Engineer: The target is a methylated-DNA-[protein]-cysteine S-methyltransferase DNA binding domain-containing protein from Actinomycetota.

Target sequence: MTPAPPGFHPHPDPTDLTPFQQAVVGVVTTLRKGEVATYAEVADDAGHPGAGQAVANVLRRVPDLPWWRVVPAGGRLYRTHAPTQAPLLRAEGVELTEDTTGRLHVDVG

Starting nanobody, numbered sequentially along the chain: QVQLVESGGGMVQPGGSLRLSCAASGFTFSSYVMSWVRRAPGKGPEWVSDISDDGDNIWYADSVKGRFTISRDNAKNTLYLQMNSLKPEDTALYYCARPDPRYFHGKIHWGQGTQVTVSS

A model of the two together, with the target as the first chain:
């Protein structure tokens, strides 16, 4: 995928988002620098328990969200995602630990 | 178009020092987290250090902690890596890297790399 440069993306018009998408965006945008939540936690807070995979779909569709602050269950970053996600988390002071298989983990509480 | 150009590599003896630079253009450098990543012969990439957009948060891999210092000059659009007390295991191609925060798990933009060789 070839993303467009910053400043060339139209901001999503709020009237184009479904109620679910708006709720997820609302929850994700409350995550501050150095805070993390799991996909399941975001789904629960958005009023849709069990919809963690649907949260990922929202993050894929809506640009300029702090998507790196949303992590898989247990805080174990996917290998294919960690190259981009880990530096962004570390730059916010989030500590990552590496397990014996080489996977990076964030403490999710 | 995003461009990252590394320089400052070379051959040094163990215990020596080098300072790497990365000239950035085509984007608002001061808005991005930046990384140094190295690739030793026959090995995969190893993240060496990360620095936040304003320089206030810095991370180092354990293998370089205390020996390497990352910094940035946002007015000059330049990223730096000061490497001291170099060891043969630091021999690698060193890349300047920009993780893309705009899109969900977007790609990393890489420079061409600068070679560092530590040998007696």
């Amino acid at each position: 995928m070839t993303p467009a440069p910053p400043g060339f993306h139209p901001h999503p018009d709020p009237t184009d988002l479904t109620p679910f998408q708006q709720a997820v965006v609302g929850v994700v945008t409350t995550l501050r620098k150095g805070e993390v939540a799991t996909y399941a936690e975001v789904a629960d807070d958005a009023g849709h328990p069990g919809a963690g995979q649907a949260v990922a779909n929202v993050l894929r569709r809506v640009p300029d969200l702090p998507w790196w602050r949303v992590v898989p269950a247990g805080g174990r970053l996917y290998r294919t995602h960690a190259p981009t996600q880990a530096p962004l988390l570390r730059a916010e002071g989030v500590e990552l630990t590496e397990d014996t298989t080489g996977r990076l983990h964030v403490d999710v509480g | 178009q995003v461009q990252l150009v590394e320089s400052g590599g070379g051959m040094v003896q163990p215990g020596g020092s080098l300072r790497l630079s990365c000239a950035a253009s085509g984007f608002t450098f001061s808005s991005y987290v930046m990384s140094w990543v190295r690739r030793a012969p026959g090995k995969g990439p190893e993240w060496v250090s990360d620095i936040s957009d304003d320089g206030d948060n810095i991370w180092y891999a354990d293998s370089v902690k205390g020996r390497f210092t990352i910094s940035r000059d946002n007015a000059k659009n330049t990223l730096y890596l000061q490497m001291n007390s170099l060891k043969p295991e630091d021999t690698a191609l060193y890349y300047c890297a920009r993780p893309d925060p705009r899109y969900f798990h977007g790609k990393i933009h890489w420079g061409q790399g600068t070679q560092v060789t530590v040998s007696s």

Analyst: Everything said here about structures and binding comes from computed predictions, not measurements.

Engineer: What does Asp100→Leu do in the binder's CDR3 loop?

Analyst: Predicted affinity falls sharply. Asp100 only grazes the target's Trp67 and Thr84, yet with leucine the nanobody has no reliable placement. Such light contacts don't explain the loss; the aspartate may help shape the loop.

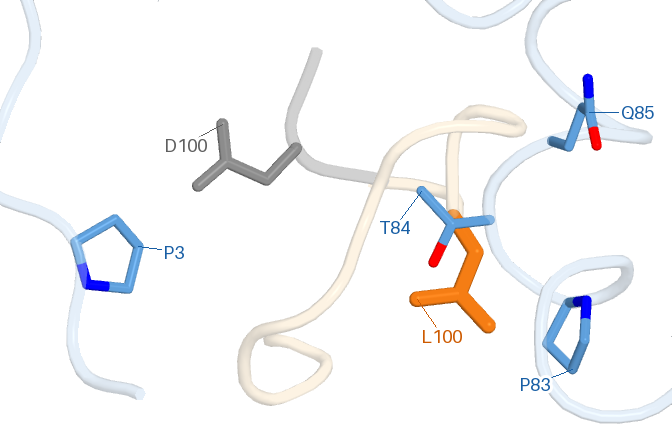
Asp100→Leu overlaid on the starting pose, with the old side chain gray, the new one orange, and target Pro83, Thr84 and Gln85 blue. Dashes in these pictures mark polar contacts in a single prediction; the description keeps to bonds found in a majority of the models.

Engineer: And Arg102→Gln, in the same loop?

Analyst: This candidate ranks worse. Arg102 meets the target's Asp64 through a salt bridge and a hydrogen bond between backbones. Neutral glutamine keeps only the backbone bond, which suggests that the positive charge is useful. The binder's Trp47 also shifts from target Pro83 to Arg90.

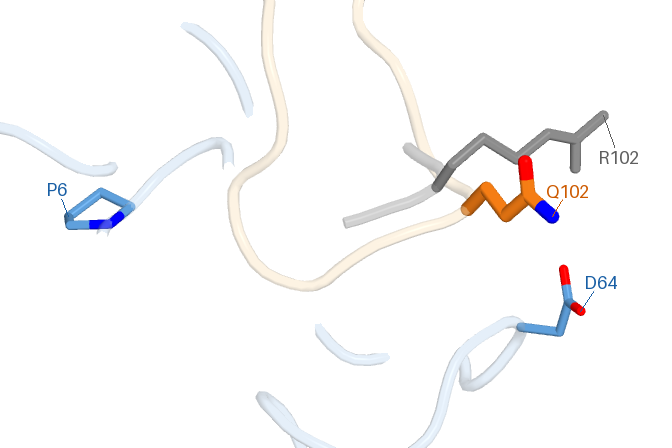
Arg102→Gln beside target Pro6 and Asp64.

Engineer: How does Tyr103→Pro fare, one step along CDR3?

Analyst: It is a much poorer predicted binder. Tyr103 rests against the target's Pro63 and hydrogen-bonds through its backbone to target Trp67. With proline, no dependable complex emerges. Losing the aromatic ring and constraining the backbone could both contribute.

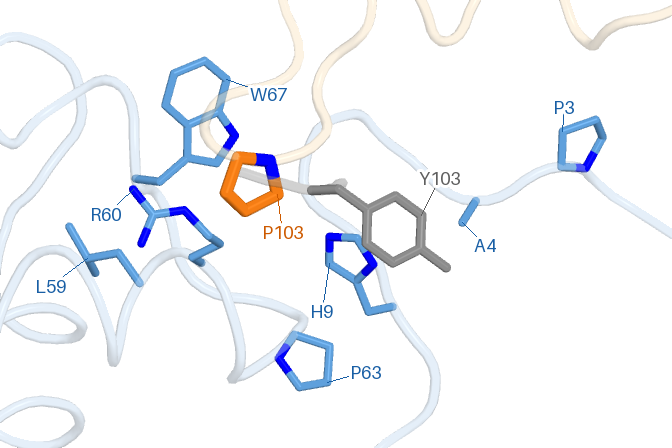
Tyr103→Pro with target Leu59, Arg60, Pro63 and Trp67.

Engineer: What about Tyr103→Met?

Analyst: Computed binding goes down steeply, and the binding mode becomes uncertain. Methionine is hydrophobic and has an ordinary backbone, so those properties alone seem unable to replace tyrosine's flat ring against the target's Pro63.

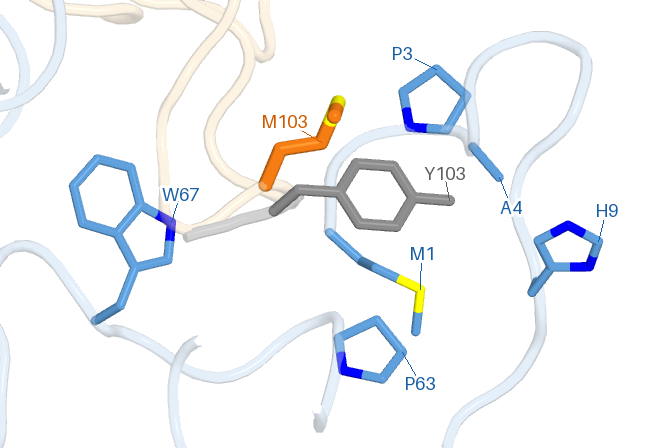
Tyr103→Met near target His9, Pro63 and Trp67.

Engineer: And Tyr103→Asp?

Analyst: That ranks far worse too, with no trustworthy docked arrangement. Aspartate is short, charged and costly to remove from water, probably a poor match for the nonpolar ring of target Pro63 that tyrosine covers.

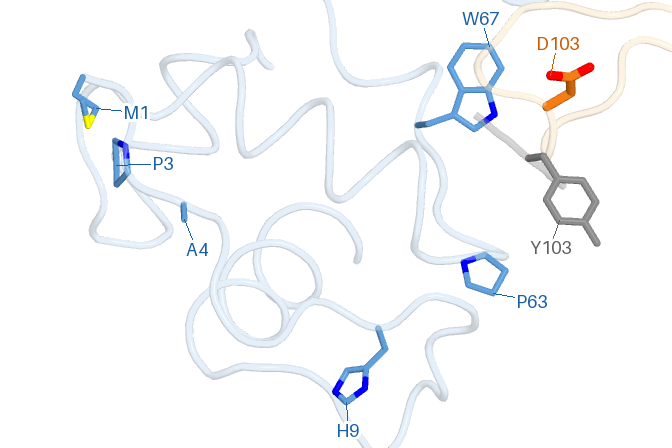
Tyr103→Asp with target His9, Pro63 and Trp67 nearby.

Engineer: Back at binder position 100, what comes of Asp100→Ala?

Analyst: It is expected to be a much weaker binder, and its position on the target is unresolved. Small alanine fares as badly as leucine, so bulk is an unlikely explanation. The loop may depend on aspartate's polar group, despite its faint contact with the target.

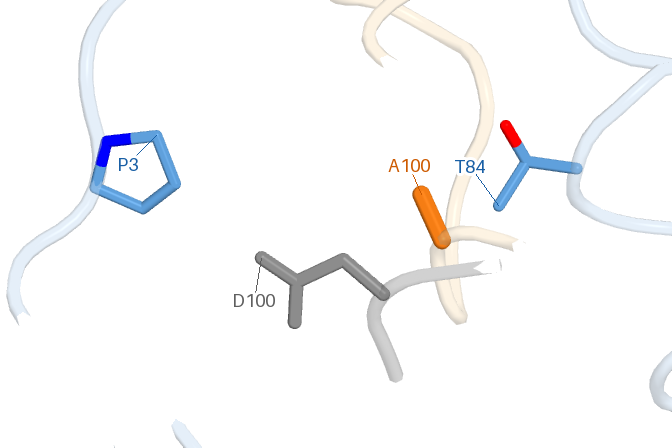
Asp100→Ala overlaid on the starting pose, beside target Pro3 and Thr84.

Engineer: What happens with Tyr103→Trp?

Analyst: Predicted affinity falls a long way. Tryptophan retains the contact with target Pro63 and the backbone bond to Trp67, and also reaches His11. The binder's Trp47 moves from target Pro83 to Arg90, while its Trp59 gains a bond to the Arg90 backbone and touches target Glu95. These contacts don't account for the drop, though the larger ring may fit awkwardly. More contact need not mean a better design.

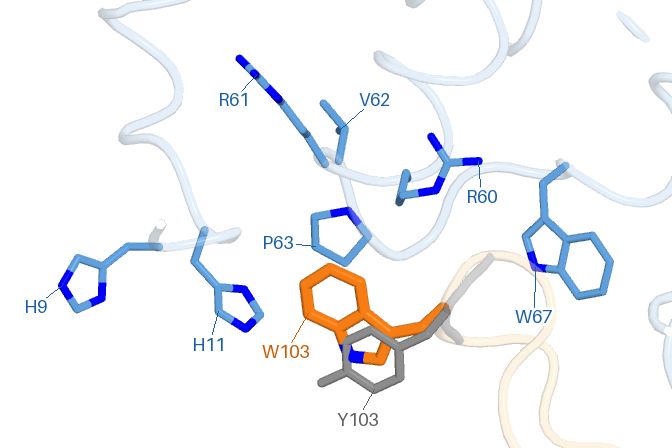
Tyr103→Trp among target His11, Pro63 and Trp67.

Engineer: In the binder's CDR2, how does Ser52→Met do?

Analyst: It ranks far worse. Serine sits against Ala91 on a target helix, and with methionine the complex can't be placed with confidence. There is probably too little room for a long side chain.

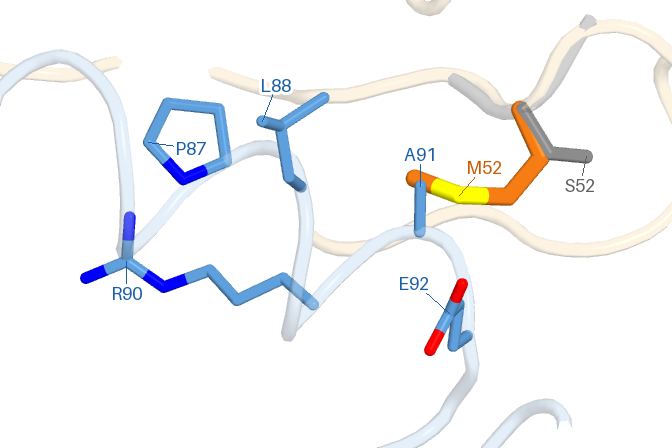
Ser52→Met overlaid on the starting pose, by target Leu88, Arg90, Ala91 and Glu92.

Engineer: And Phe104→Pro in CDR3?

Analyst: Computed binding goes down heavily. Phe104 nestles among the target's Tyr39, Leu59, Arg60 and Trp67, whereas the proline candidate has no convincing bound structure. Proline likely cannot fill this largely hydrophobic patch, and it may also distort the loop.

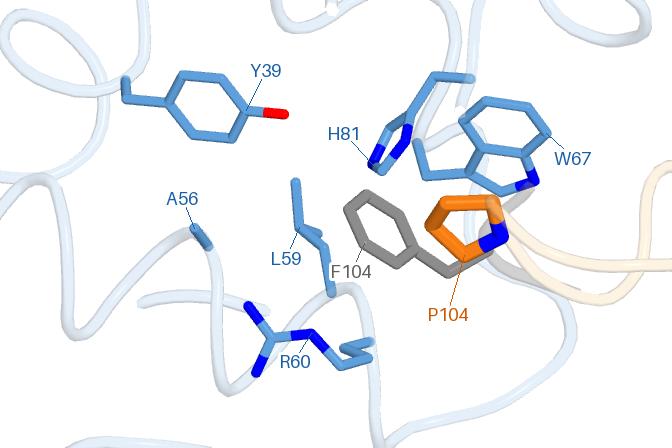
Phe104→Pro amid target Tyr39, Leu59, Arg60 and Trp67.

Engineer: What does Trp59→Gln do in CDR2?

Analyst: Predicted affinity rises, and this candidate succeeds the starting design as the template, the one that replacements are made on. Tryptophan leans on the target's Arg90. Glutamine keeps that contact and hydrogen-bonds to the backbone of target Arg90 and Val94, so its amide plausibly suits the exposed backbone near the helix end. The binder's Trp47 and Asp50 also settle against Arg90, with Trp47 leaving target Pro83.

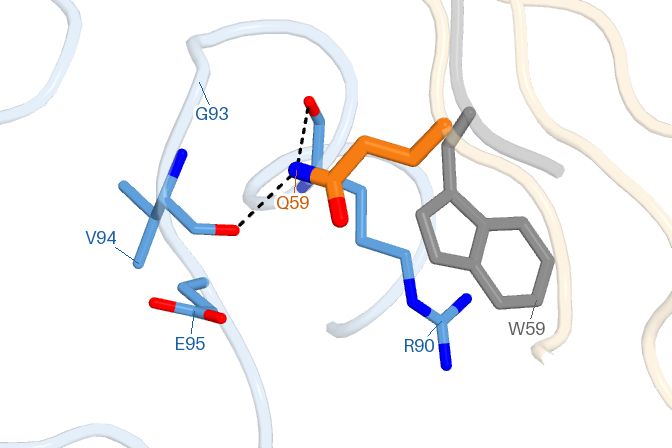
Trp59→Gln alongside target Arg90, Gly93, Val94 and Glu95.

Engineer: With Gln59 in place, what about Ile51→Pro in CDR2?

Analyst: It is a far poorer predicted binder. Isoleucine just brushes the target's Ala91, and proline makes no consistent contact. Binder Asp54 gains a salt bridge to target Lys33, and binder Asn57 meets target Glu92. None of that explains the loss; proline may disturb the strand supporting CDR2.

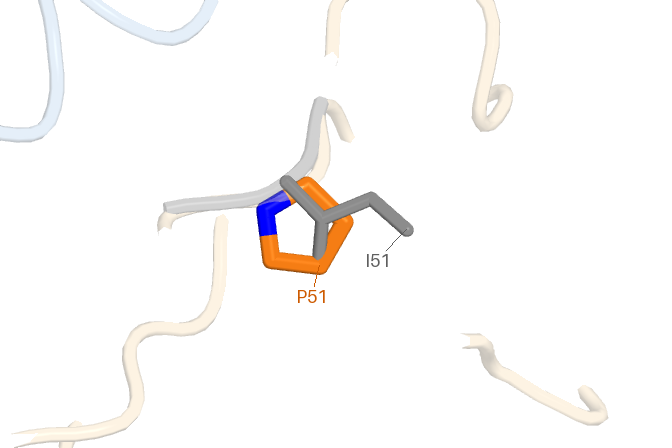
Ile51→Pro, with no target residue near enough to be shown.

Engineer: How does Tyr103→Arg compare with the template?

Analyst: It ranks much worse. In this template, tyrosine touches the target's Phe8 as well as Pro63. Arginine loses both and keeps only the backbone bond to target Trp67. Taken with the other replacements here, that suggests the site favors tyrosine's particular size and shape.

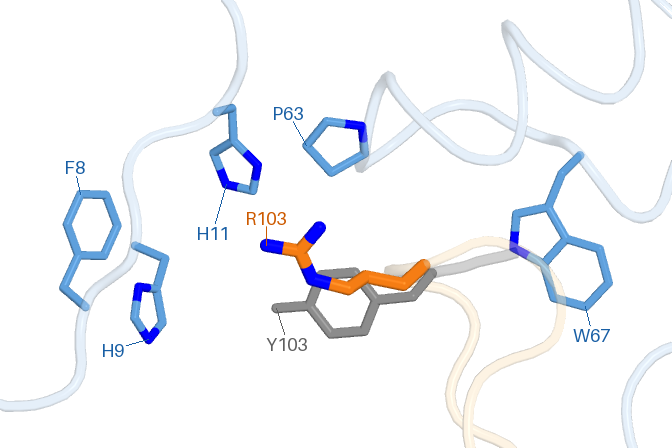
Tyr103→Arg near target Phe8, Pro63 and Trp67.

Engineer: What is the result of Asp50→Trp in CDR2?

Analyst: Predicted affinity falls drastically. Asp50 lies against the target's Pro87 and Arg90 and forms a salt bridge with the arginine. Tryptophan removes the charge and adds considerable bulk, either of which could explain why no reliable complex appears.

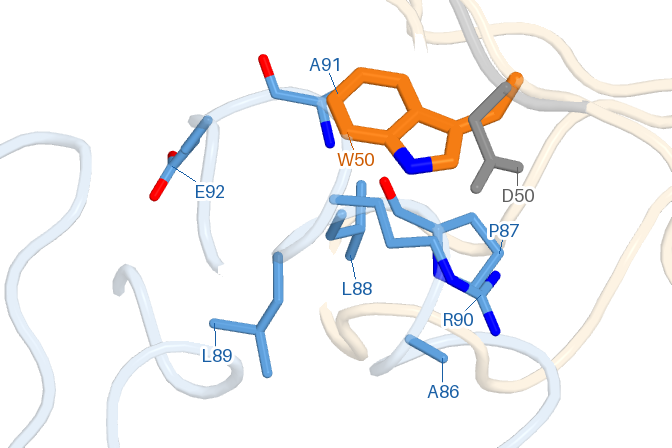
Asp50→Trp overlaid on the template's pose, by target Pro87, Arg90 and Ala91.

Engineer: And Ser52→Gly?

Analyst: It is expected to be a weaker binder. Glycine hardly reaches the target's Ala91, where serine sits snugly. Binder Tyr103 also loses target Phe8, while binder Asn57 gains target Glu92. Given the methionine result, position 52 seems to need a side chain, but a small one.

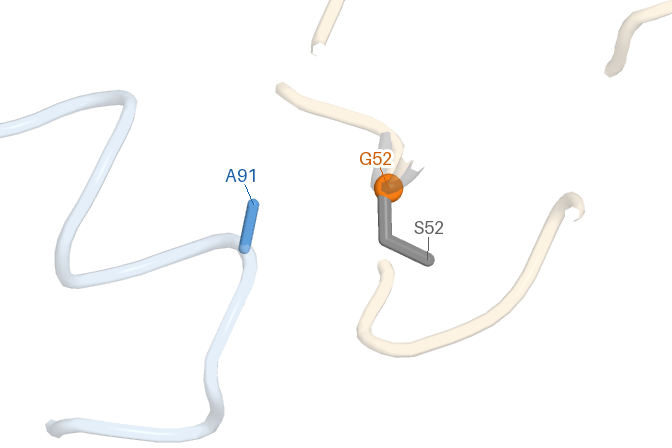
Ser52→Gly opposite target Ala91.

Engineer: Where does Phe104→Lys land?

Analyst: It ranks far worse. Phenylalanine contacts the target's Leu59, Arg60 and Trp67, but lysine keeps only Trp67. Its neighbors loosen too: binder Arg102 loses its backbone bond to target Asp64, and binder Tyr103 leaves target Phe8 and Pro63. The phenyl ring appears to anchor this whole stretch of CDR3.

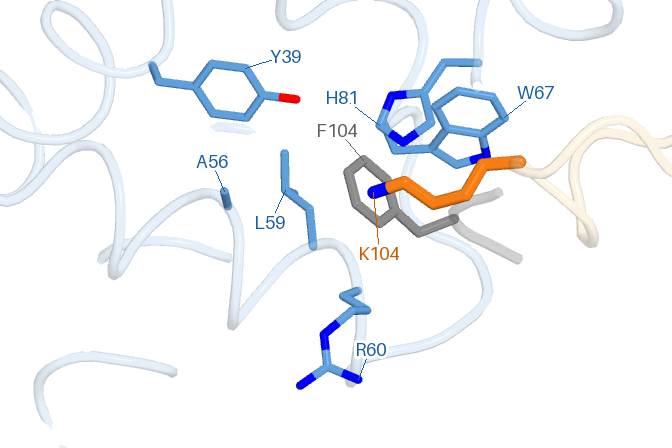
Phe104→Lys among target Leu59, Arg60, Trp67 and His81.

Engineer: What about Pro99→Ile, early in CDR3?

Analyst: Computed binding goes up, and Ile99 joins Gln59 in the template. Proline and isoleucine both contact the target's Thr84, Pro87 and Leu88, while a backbone hydrogen bond to Thr84 passes from binder Gly106 to His105. With the same partners, the cause is uncertain. The branched hydrophobic side chain may fit the helix face more closely, or the freer backbone may let the loop adjust.

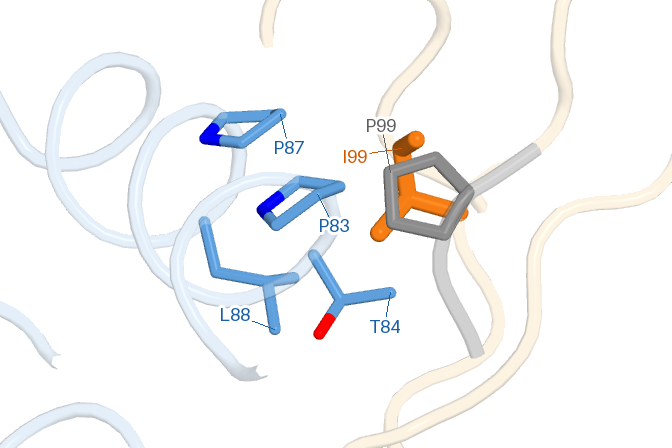
Pro99→Ile against target Thr84, Pro87 and Leu88.

Engineer: How does Asp50→Trp behave on this template?

Analyst: Again it is a much poorer predicted binder. Aspartate still touches the target's Pro87 and pairs with its Arg90, and tryptophan again leaves the docking uncertain. Ile99 doesn't appear to relax the preference for a small acidic residue here.

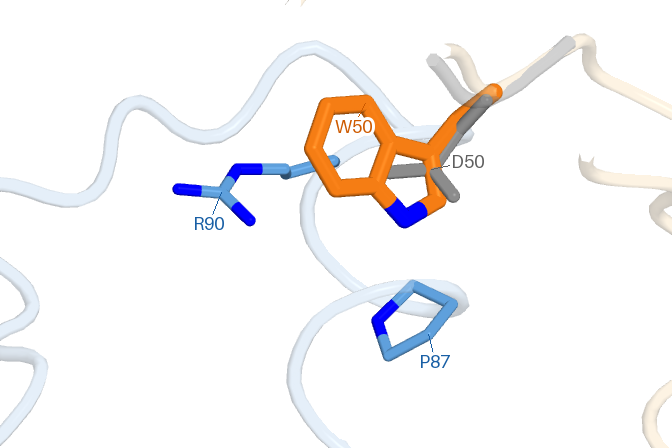
Asp50→Trp beside target Pro87 and Arg90.

Engineer: And Pro101→Phe in CDR3?

Analyst: Predicted affinity is about level, so the template keeps proline. Either residue contacts the target's Trp68 and Leu88 and bonds through its backbone to Trp67. Binder His105 gains contact with target Trp67 and Gln85 but loses its backbone bond to Thr84, and binder Phe104 leaves target His81. These shifts may offset one another.

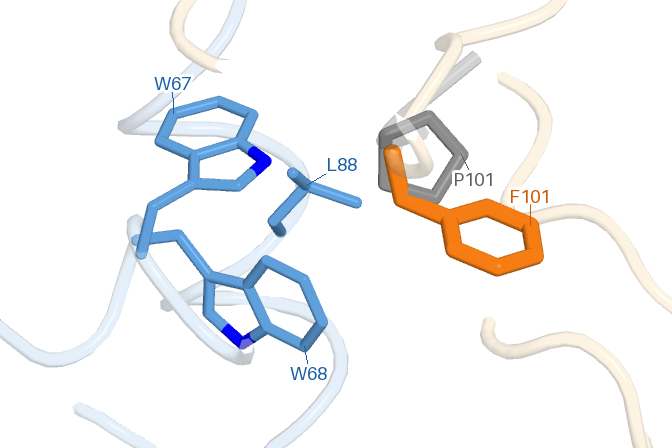
Pro101→Phe with target Trp67, Trp68 and Leu88.

Engineer: What does His105→Pro do in that loop?

Analyst: It is expected to be a stronger binder and becomes the template. Proline gives up histidine's hydrogen bond to the target's His81 but still rests against that residue and keeps the backbone bond to target Thr84. Binder Tyr103 also loses its backbone bond to target Trp67. The contacts don't explain the gain; proline may hold the loop nearer its bound shape.

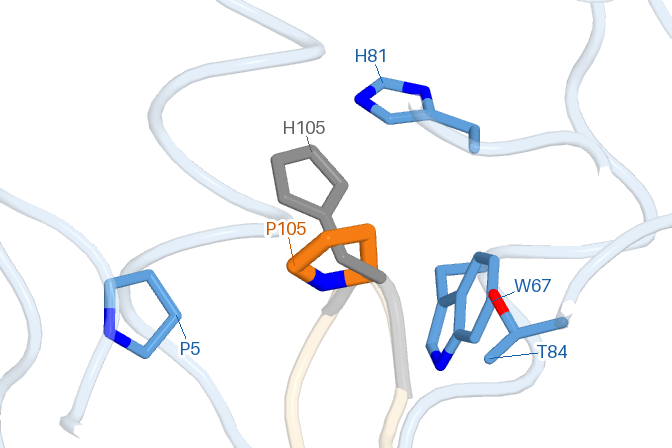
His105→Pro near target Trp67, His81 and Thr84.

Engineer: Which design is best overall?

Analyst: The one carrying Trp59→Gln + Pro99→Ile + His105→Pro. It ranks far better than the start, and its interface is predicted with confidence.

Its sequence: QVQLVESGGGMVQPGGSLRLSCAASGFTFSSYVMSWVRRAPGKGPEWVSDISDDGDNIQYADSVKGRFTISRDNAKNTLYLQMNSLKPEDTALYYCARIDPRYFPGKIHWGQGTQVTVSS

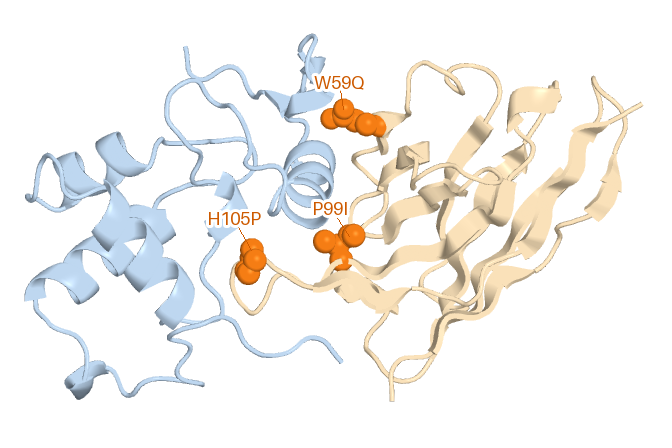
The final complex, with the target pale blue, the binder pale orange, and the Gln59, Ile99 and Pro105 side chains as orange spheres.

Engineer: So what does this target want from a binder?

Analyst: The predictions favor a grip on two neighboring surfaces. One is the target helix from Pro83 to Ala91. It suits a small acid at binder position 50 to pair with target Arg90, serine at 52 against Ala91, glutamine at 59 to bond with the target backbone, and a branched hydrophobic residue at 99. The binder's Val33, Trp47, Asn57 and Ile108 complete that face.

On the other surface, the predictions favor a positive charge at binder position 102 for target Asp64, tyrosine at 103 over target Phe8 and Pro63, phenylalanine at 104 in the patch around target Leu59 and Trp67, and proline at 105 beside target His81. Position 101 accepts either proline or phenylalanine.

They disfavor bulk at binder positions 50 and 52, glycine at 52, and every tested replacement of Tyr103 or Phe104. The binder's Asp100 and Ile51 are best kept, although they scarcely meet the target. Proline has to be judged site by site: favored at 105, outdone by isoleucine at 99, and strongly disfavored at 51, 103 and 104.